The target is precorrin-2 dehydrogenase from Bacteroidia, or possibly one domain of it. The binder is a 72-residue minibinder.

Target sequence: MANQNFLPIAIDIANQKILIVGGGQSAYSKLKILQRHNAEVEILAIDVCDEIKNSGVKYMQAPYHKSYLKDYLMLYSCSNNAELDRQIEKDCREEKVLVNIHDKPSRCQFVSPAIYRHGNISVAVSSNGENVYESIRIRNLIKDKLQLED

Starting binder: EITITLTDKDGNILIVIISDDEIIIIHIAKNGNTIEIKLKRSPEKLRVAAYAIKLFKKGKPHALAKFLDENQ

A model of the two together, with the target as the first chain:
């Protein structure tokens, strides 16, 4: 297994679009997080759950094709389809779209940290994609110690 | 009040407590790592609880932990 080394960065998402492939609860959960950060998000899925349909987000009910990748900075795949995820990863790397494959860190160019945000300050905790529980625990500890919101 | 307790073969535990006003979801990994969230009861949050149960039954503990954290 190739060892990954994820550099913590902040990326400017202004005037950029983010694609989520998948239309279920995991996709909706990711949509809500991204929208809290004022991201412009679009959904691509064959089946779209009612929560996504009722959210007002732009969604496209269609199968995935490589041609959808133009004009996106980043892609999250929440498809739960291993063959499709391999194709998405390959296409994203070829088209220079940053790719995250849900629950498969080895296929990701970036990972989602545990985030605590207050105003224009963001605290992001990452375990190099290796320990979700520890990242969450440490983020919560930092939030409790700082108490910026109250 | 309804309490659903699931245990898998590896010793992981998922507890879902549904009351009139709230839903409490507690995931305890076999090594003791724990995530607890409290949600205001609603049809949307009941679907969150249902999906958490689905992820647990599929044996996807890291996806479950992320999903719970994202939904608090």
């Amino acid at each position: 297994m190739a060892n990954q080394n994820f550099l913590p960065i902040a990326i400017d998402i202004a005037n950029q679009k983010i694609l989520i492939v998948g239309g279920g609860q995991s996709a909706y959960s990711k949509l809500k997080i991204l929208q809290r950060h004022n991201a412009e998000v679009e959904i691509l899925a064959i089946d779209v759950c009612d929560e996504i349909k009722n959210s007002g987000v732009k969604y496209m009910q269609a199968p995935y094709h490589k041609s959808y990748l133009k004009d996106y900075l980043m892609l999250y795949s929440c498809s739960n389809n291993a063959e499709l995820d391999r194709q998405i990863e390959k296409d994203c790397r070829e088209e220079k779209v940053l790719v995250n494959i849900h629950d498969k860190p080895s296929r990701c160019q970036f990972v989602s940290p545990a985030i605590y945000r207050h105003g224009n300050i963001s605290v992001a905790v990452s375990s190099n994609g290796e320990n979700v529980y520890e990242s969450i625990r440490i983020r919560n500890l930092i939030k409790d110690k700082l108490q910026l919101e109250d | 009040e309804i309490t659903i307790t699931l245990t898998d073969k590896d010793g992981n535990i998922l507890i879902v407590i549904i009351s009139d006003d709230e839903i409490i979801i507690i995931h305890i990994a076999k090594n003791g790592n724990t995530i607890e969230i409290k949600l205001k009861r609603s049809p949307e949050k009941l679907r969150v609880a249902a999906y958490a149960i689905k992820l647990f039954k599929k044996g996807k503990p890291h996806a479950l932990a992320k999903f719970l954290d994202e939904n608090q």

The site on the target includes a helical stretch from Q25 to R36, another from V132 to R139, and nearby residues such as E51 and D103. All structures here are models, and every effect on binding comes from calculation rather than experiment. Each mutant is made from, and compared with, the best design so far, called the current lead. Position numbers in mutations and headings refer to the binder.

## Positions 48 and 69

Binder V48 grazes target Q25, while D69 packs against target I136 and forms a salt bridge with R139. What follows from V to L at position 48 and D to I at position 69?

Predicted affinity decreases sharply, and the complex cannot be modelled reliably. Isoleucine cannot pair with arginine's charge, a plausible cost, though the larger leucine may contribute.

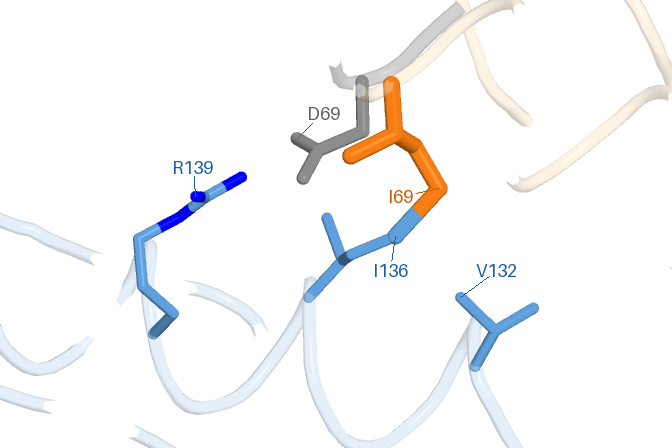
D to I at position 69 near target V132, I136 and R139, with the old side chain gray, the new one orange and target residues blue. Dashes in these pictures mark polar contacts in a single prediction; the discussion ignores those that don't recur across predictions.

## Positions 29 and 67

Binder A29, in a loop, rests on target Y133, and F67, in the second helix, lies against target Q25 and S29. How does a mutant with A to I at position 29 and F to K at position 67 fare?

It is far inferior by the score, with no dependable pose. Flexible, charged lysine may be a poor substitute for a ring lying against a helix, but the two mutations cannot be separated.

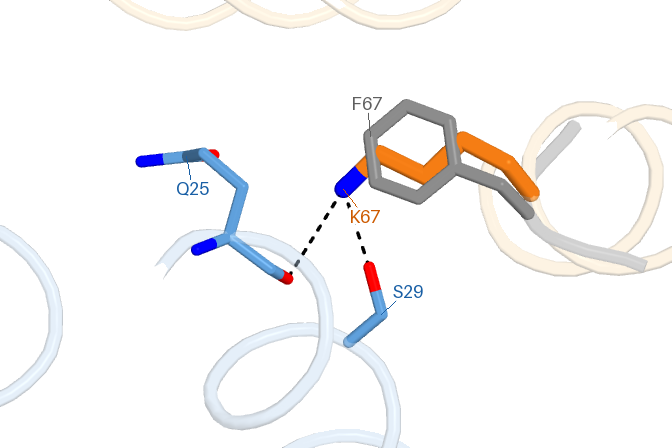
F to K at position 67, with target Q25 and S29.

## Positions 35, 65, 70 and 71

Binder I35 and A65 touch target Y133. Binder E70 hydrogen-bonds to target S29, pairs with K30 and contacts I33, while N71 hydrogen-bonds to target S29 and K32. What is the effect of I to L at position 35, A to W at 65, E to L at 70 and N to Y at 71?

The combination is computed to be very unfavorable, and the binder's placement is uncertain. Lost polar bonds and crowding by tryptophan are both possible causes.

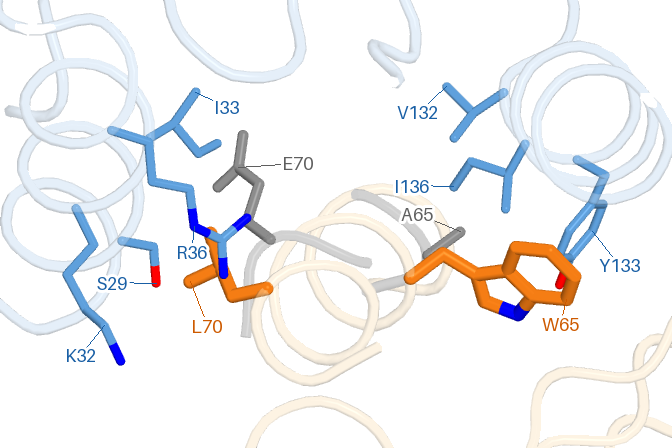
E to L at position 70 and A to W at 65, with target S29, K32, I33, R36, V132, Y133 and I136.

## Positions 29 and 61

Binder A29 packs against target Y133, and P61 makes a backbone hydrogen bond to it. What happens with A to Y at position 29 and P to Y at position 61?

Predicted affinity is essentially unchanged, so the lead stays. Both contacts persist, while binder I35 shifts from target Y133 to I136. A bond made through the backbone can presumably survive a change of side chain.

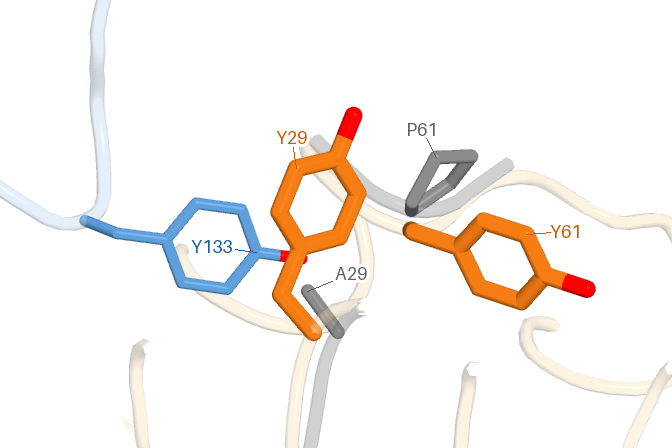
A to Y at position 29 and P to Y at 61, with target Y133.

## Positions 45 and 65

Binder K45 lies near the like charge of target K32, and A65 sits against target Y133. How do K to D at position 45 and A to H at position 65 affect the design?

This mutant is expected to be a much weaker binder and has no trustworthy pose. Aspartate should relieve the repulsion, so suspicion falls on fitting a ring into alanine's space, although neither mutation is tested alone.

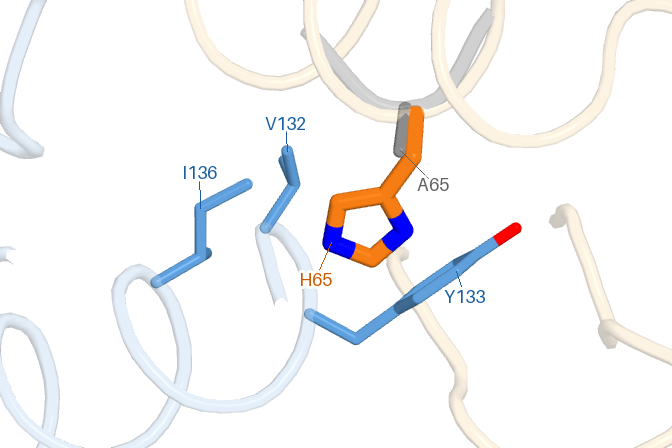
A to H at position 65, laid onto the earlier design's pose, with target V132, Y133 and I136.

## Positions 33 and 60

Binder N33 contacts target Y133, and K60 brushes target N80 and D103. What comes of N to V at position 33 and K to A at position 60?

The mutant is about level by the score and is not kept. Valine still contacts target Y133, and alanine still skims D103. Neither the amide nor the charge of these loop residues appears essential.

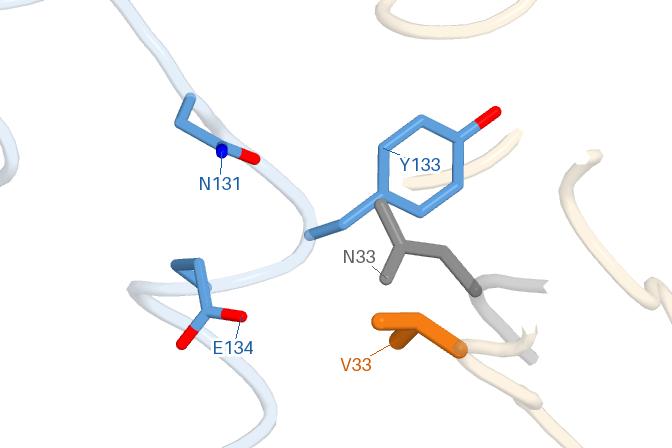
N to V at position 33, with target N131, Y133 and E134.

## Positions 44, 60, 66 and 67

Binder E44 hydrogen-bonds to target Y28, pairs with K32 and contacts E51. Binder K60 skims target N80 and D103, K66 rests on target V132, and F67 on target Q25 and S29. What results from E to G at position 44, K to S at 60, K to H at 66 and F to N at 67?

Predicted affinity decreases, and no pose is convincing. Glycine gives up glutamate's bonds and tends to loosen helices, while asparagine offers less surface than phenylalanine. Either could matter.

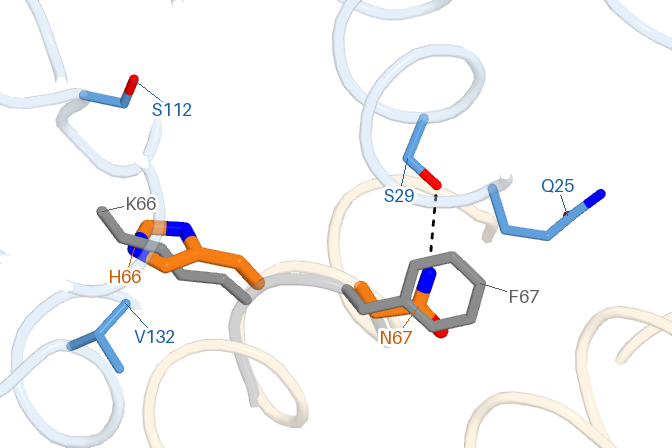
K to H at position 66 and F to N at 67, with target Q25, S29, S112 and V132.

## Positions 29, 63 and 66

Binder A29, A63 and K66 pack against target Y133, D103 and V132, respectively. Where do A to S at position 29, A to S at 63 and K to A at 66 leave the design?

They are computed to be roughly neutral, and the lead is unchanged. Binder S29 keeps its contact and S63 hydrogen-bonds to target D103, but A66 hardly reaches target V132 and binder I35 leaves target Y133. Small gains and losses may cancel.

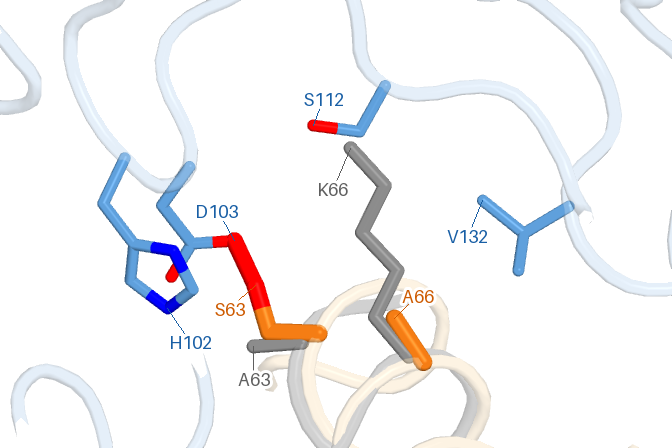
A to S at position 63 and K to A at 66, with target H102, D103, S112 and V132.

## Positions 29, 33, 66 and 70

Binder A29 and N33 touch target Y133, K66 touches target V132, and E70 engages target S29, K30 and I33. What about A to P at position 29, N to A at 33, K to Q at 66 and E to Y at 70?

Predicted affinity increases, and this mutant becomes the current lead. Binder P29 stays on target Y133, A33 meets target R137, and Q66 lightly brushes target H102, S112 and V132. Binder Y70 lies across target S29, K30 and I33, hydrogen-bonding to K30. Proline may steady the loop and tyrosine may compensate for the salt bridge, but credit belongs to the set.

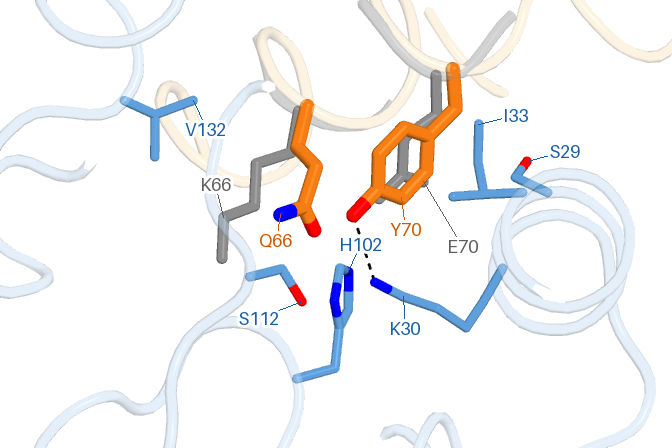
E to Y at position 70 and K to Q at 66, with target S29, K30, I33, H102, S112 and V132.

## Positions 66 and 67

Binder Q66 skims target H102, S112 and V132, while F67 packs against target Q25 and S29. How does the design respond to Q to E at position 66 and F to M at position 67?

The mutant is expected to be a weaker binder. Glutamate skims only target H102 and V132, and methionine just reaches S29. Binder H27 loses its hydrogen bond to target Y133, though E44 gains one to target Y28 and Y70 a backbone bond to target R36. Losing the ring's packing probably contributes.

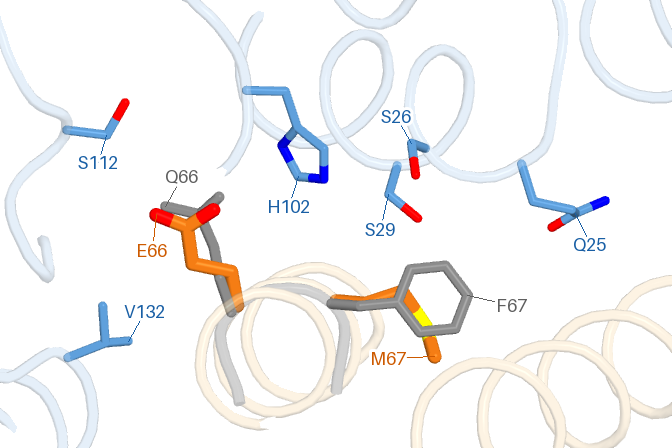
Q to E at position 66 and F to M at 67, with target Q25, S26, S29, H102, S112 and V132.

## Positions 29, 67 and 70

Binder P29 contacts target Y133, F67 contacts target Q25 and S29, and Y70 covers target S29, K30 and I33, hydrogen-bonding to K30. What follows from P to K at position 29, F to L at 67 and Y to M at 70?

The trio is computed to be strongly unfavorable, leaving the pose unresolved. Two aromatic rings leave the same target helix, and hydrophobicity alone may not replace them. The loop mutation could also be involved.

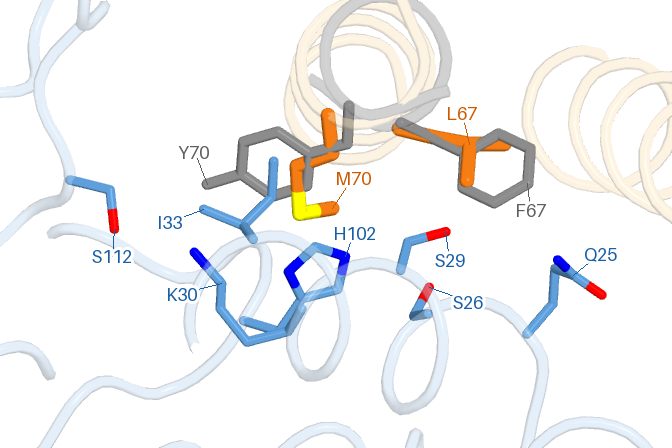
Y to M at position 70 and F to L at 67, with target Q25, S26, S29, K30, I33, H102 and S112.

## Positions 60 and 70

Binder K60 grazes target N80 and D103, and Y70 contacts target S29 and I33 while bonding to K30. How do K to T at position 60 and Y to L at position 70 compare with the current lead?

The mutant is inferior by the score. Threonine grazes target D103, and leucine keeps S29 and I33 but loses K30. Binder K58 gains a hydrogen bond to target N80, and Q66 packs against target V132. Since alanine was tolerated at position 60, the missing polar partner for target K30 is the likelier cause.

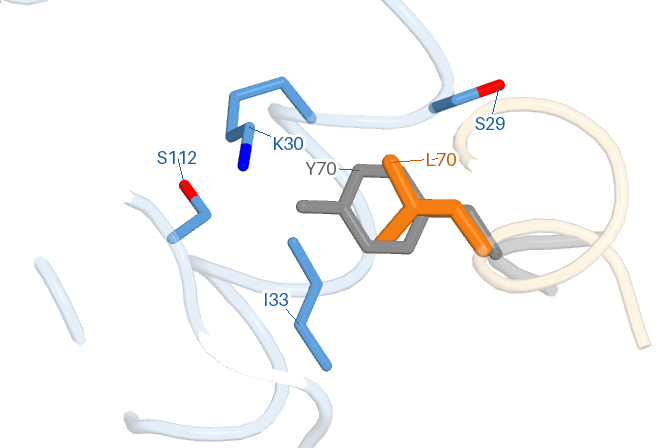
Y to L at position 70, with target S29, K30, I33 and S112.

## Positions 51 and 62

Binder Y51 packs against target Q25 and S26 and hydrogen-bonds to S26. Binder H62 contacts target N131, V132 and Y133 and bonds to the V132 backbone. What do Y to F at position 51 and H to L at position 62 do?

Predicted affinity decreases. Phenylalanine retains only target Q25 and leucine only Y133, against which binder H27 no longer packs. Each mutation removes a hydrogen-bonding group, suggesting that polarity matters at one or both positions.

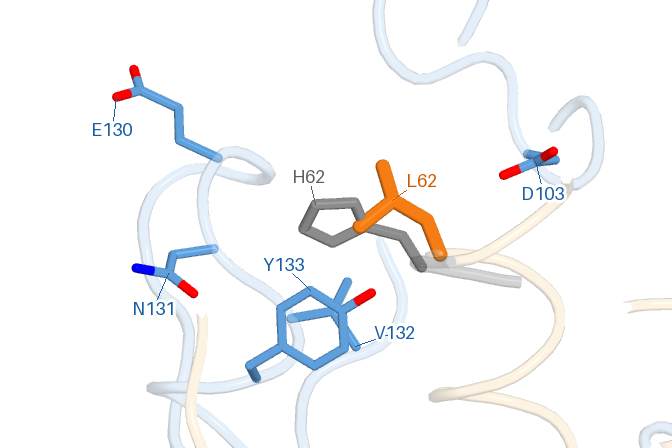
H to L at position 62, with target D103, E130, N131, V132 and Y133.

## Positions 27, 62 and 65

Binder H27 packs against and hydrogen-bonds to target Y133, A65 touches the same residue, and H62 spans target N131 to Y133, bonding to the V132 backbone. What is the outcome of H to L at position 27, H to Q at 62 and A to I at 65?

They are computed to be unfavorable. Leucine makes no lasting contact, glutamine keeps only target V132 and its backbone bond, and isoleucine touches V132 and Y133. Binder A33 moves from target R137 to Y133, while P29 loses its contact and P61 its backbone bond there. The arrangement around this tyrosine seems disturbed.

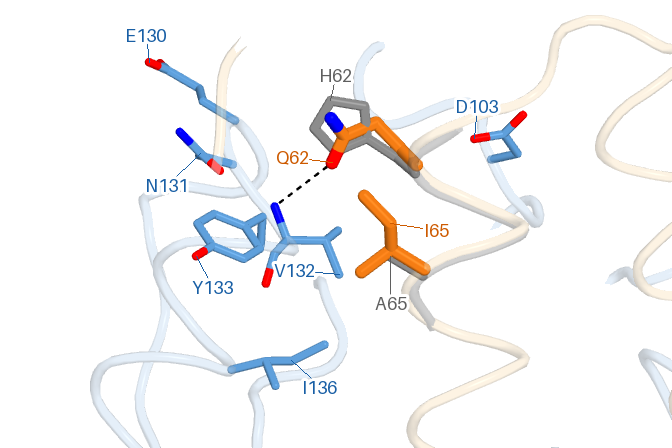
H to Q at position 62 and A to I at 65, with target D103, E130, N131, V132, Y133 and I136.

## Positions 61 and 65

Binder P61 bonds through its backbone to target Y133, and A65 packs against that residue. What happens with P to Y at position 61 and A to W at position 65?

Predicted affinity decreases steeply, and no reliable pose emerges. Tyrosine at position 61 was tolerated in an earlier background, which points to tryptophan being too bulky.

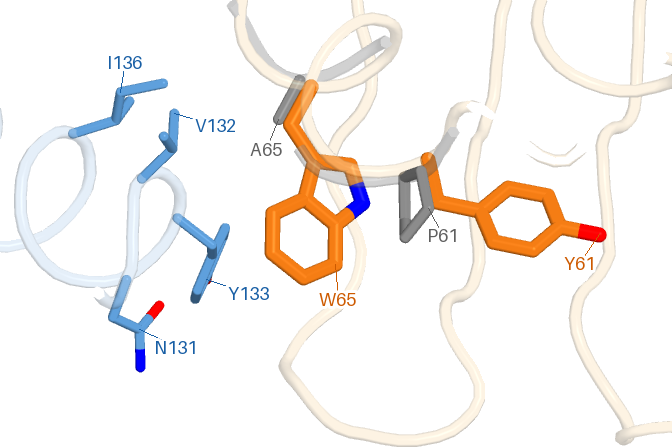
A to W at position 65 and P to Y at 61, with target N131, V132, Y133 and I136.

## Positions 27, 32 and 70

Binder H27 hydrogen-bonds to and packs against target Y133, which binder G32 only grazes. Binder Y70 covers target S29, K30 and I33, bonding to K30. How do H to D at position 27, G to N at 32 and Y to E at 70 fare?

The mutant is superior by the score and takes over as the current lead. Aspartate preserves both interactions with target Y133, while asparagine packs there and hydrogen-bonds to target N131. Glutamate restores the original interactions with target S29, K30 and I33, and binder E44 bonds to target Y28. The added polar bonds may explain the gain, though no mutation is isolated.

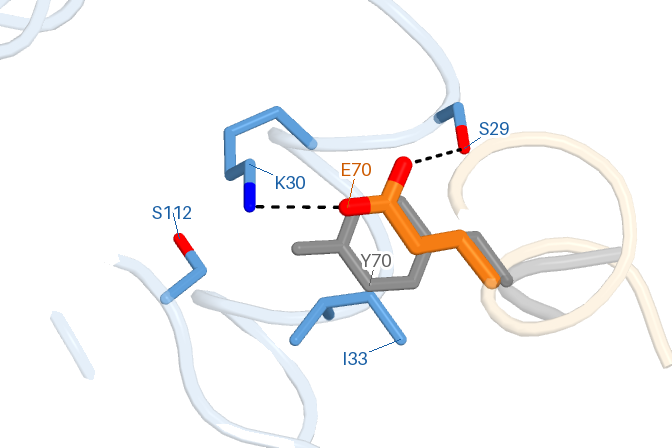
Y to E at position 70, with target S29, K30, I33 and S112.

## Positions 44, 51 and 65

Binder E44 hydrogen-bonds to target Y28 and contacts target E51. Binder Y51 rests on target Q25 and bonds to S26, and A65 touches target V132 and Y133. What results from E to Y at position 44, Y to Q at 51 and A to F at 65?

A far weaker binder is expected, with its placement in doubt. Crowding at position 65 would fit the other substitutions there, but the first helix also has two contact residues replaced.

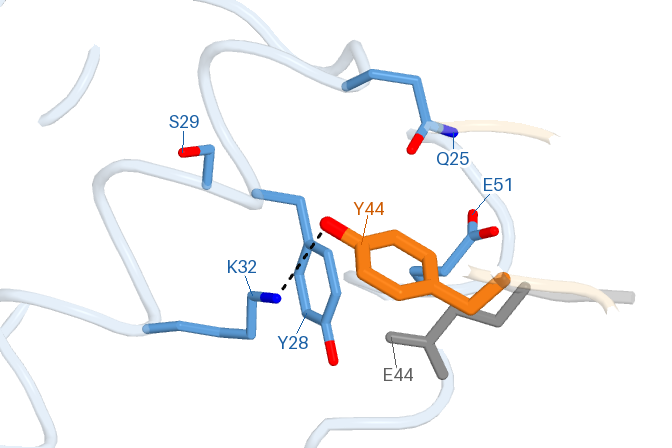
E to Y at position 44, with target Q25, Y28, S29, K32 and E51.

## Positions 13 and 35

Binder I13 has no persistent target contact, and I35 packs against target Y133 and I136. What is the effect of I to K at position 13 and I to V at position 35?

This mutant is expected to be a stronger binder, and both mutations are carried forward. Lysine makes no persistent contact either, and valine keeps both partners, so the contacts do not explain the gain.

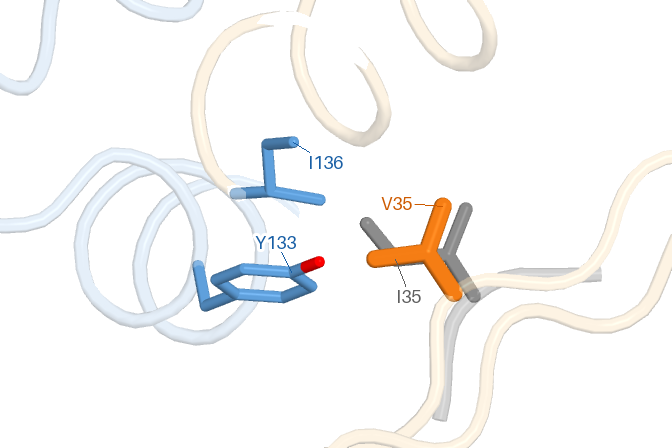
I to V at position 35, with target Y133 and I136.

## What the target wants

That last mutant is the best design overall, far superior to the start by the score and with a confidently modelled interface. Its new residues are K13, D27, P29, N32, A33, V35 and Q66.

Final binder: EITITLTDKDGNKLIVIISDDEIIIIDIPKNNATVEIKLKRSPEKLRVAAYAIKLFKKGKPHALAQFLDENQ

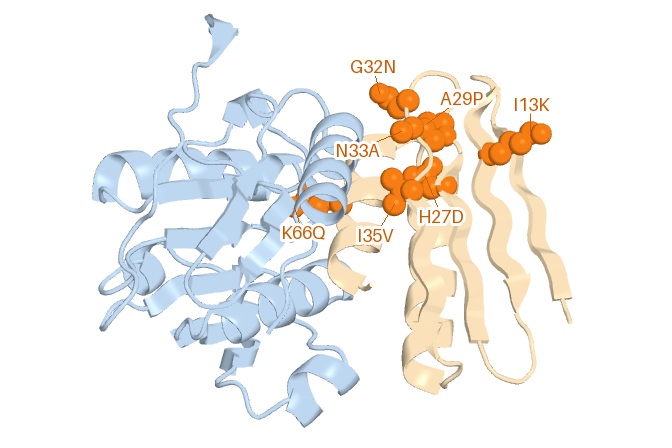
The whole final complex, with the target pale blue, the binder pale orange and side chains that differ from the start as orange spheres.

The predictions favor surrounding target Y133 with binder positions 27, 29, 32, 35, 61, 62 and 65. Hydrogen-bonding side chains suit 27, 32 and 62, proline fits 29, and valine fits 35. Alanine is favored at 65, since every mutant with something larger there is computed to be unfavorable. Nearby, binder D69 supplies a negative charge for target R139.

Along the other target helix, the predictions favor phenylalanine at binder position 67 against Q25 and S29, and tyrosine at 51, whose hydroxyl can reach target S26. Position 70 appears to need a polar partner for target K30, either glutamate or tyrosine. Binder N71 adds hydrogen bonds to target S29 and K32, while binder E44 and R47 meet target E51.

The changes to avoid are bulk at position 65, loss of the ring at 67, and purely nonpolar replacements at 27, 51, 62, 69 and 70. Because mutations always come in groups, each of these preferences remains an inference from the computed patterns.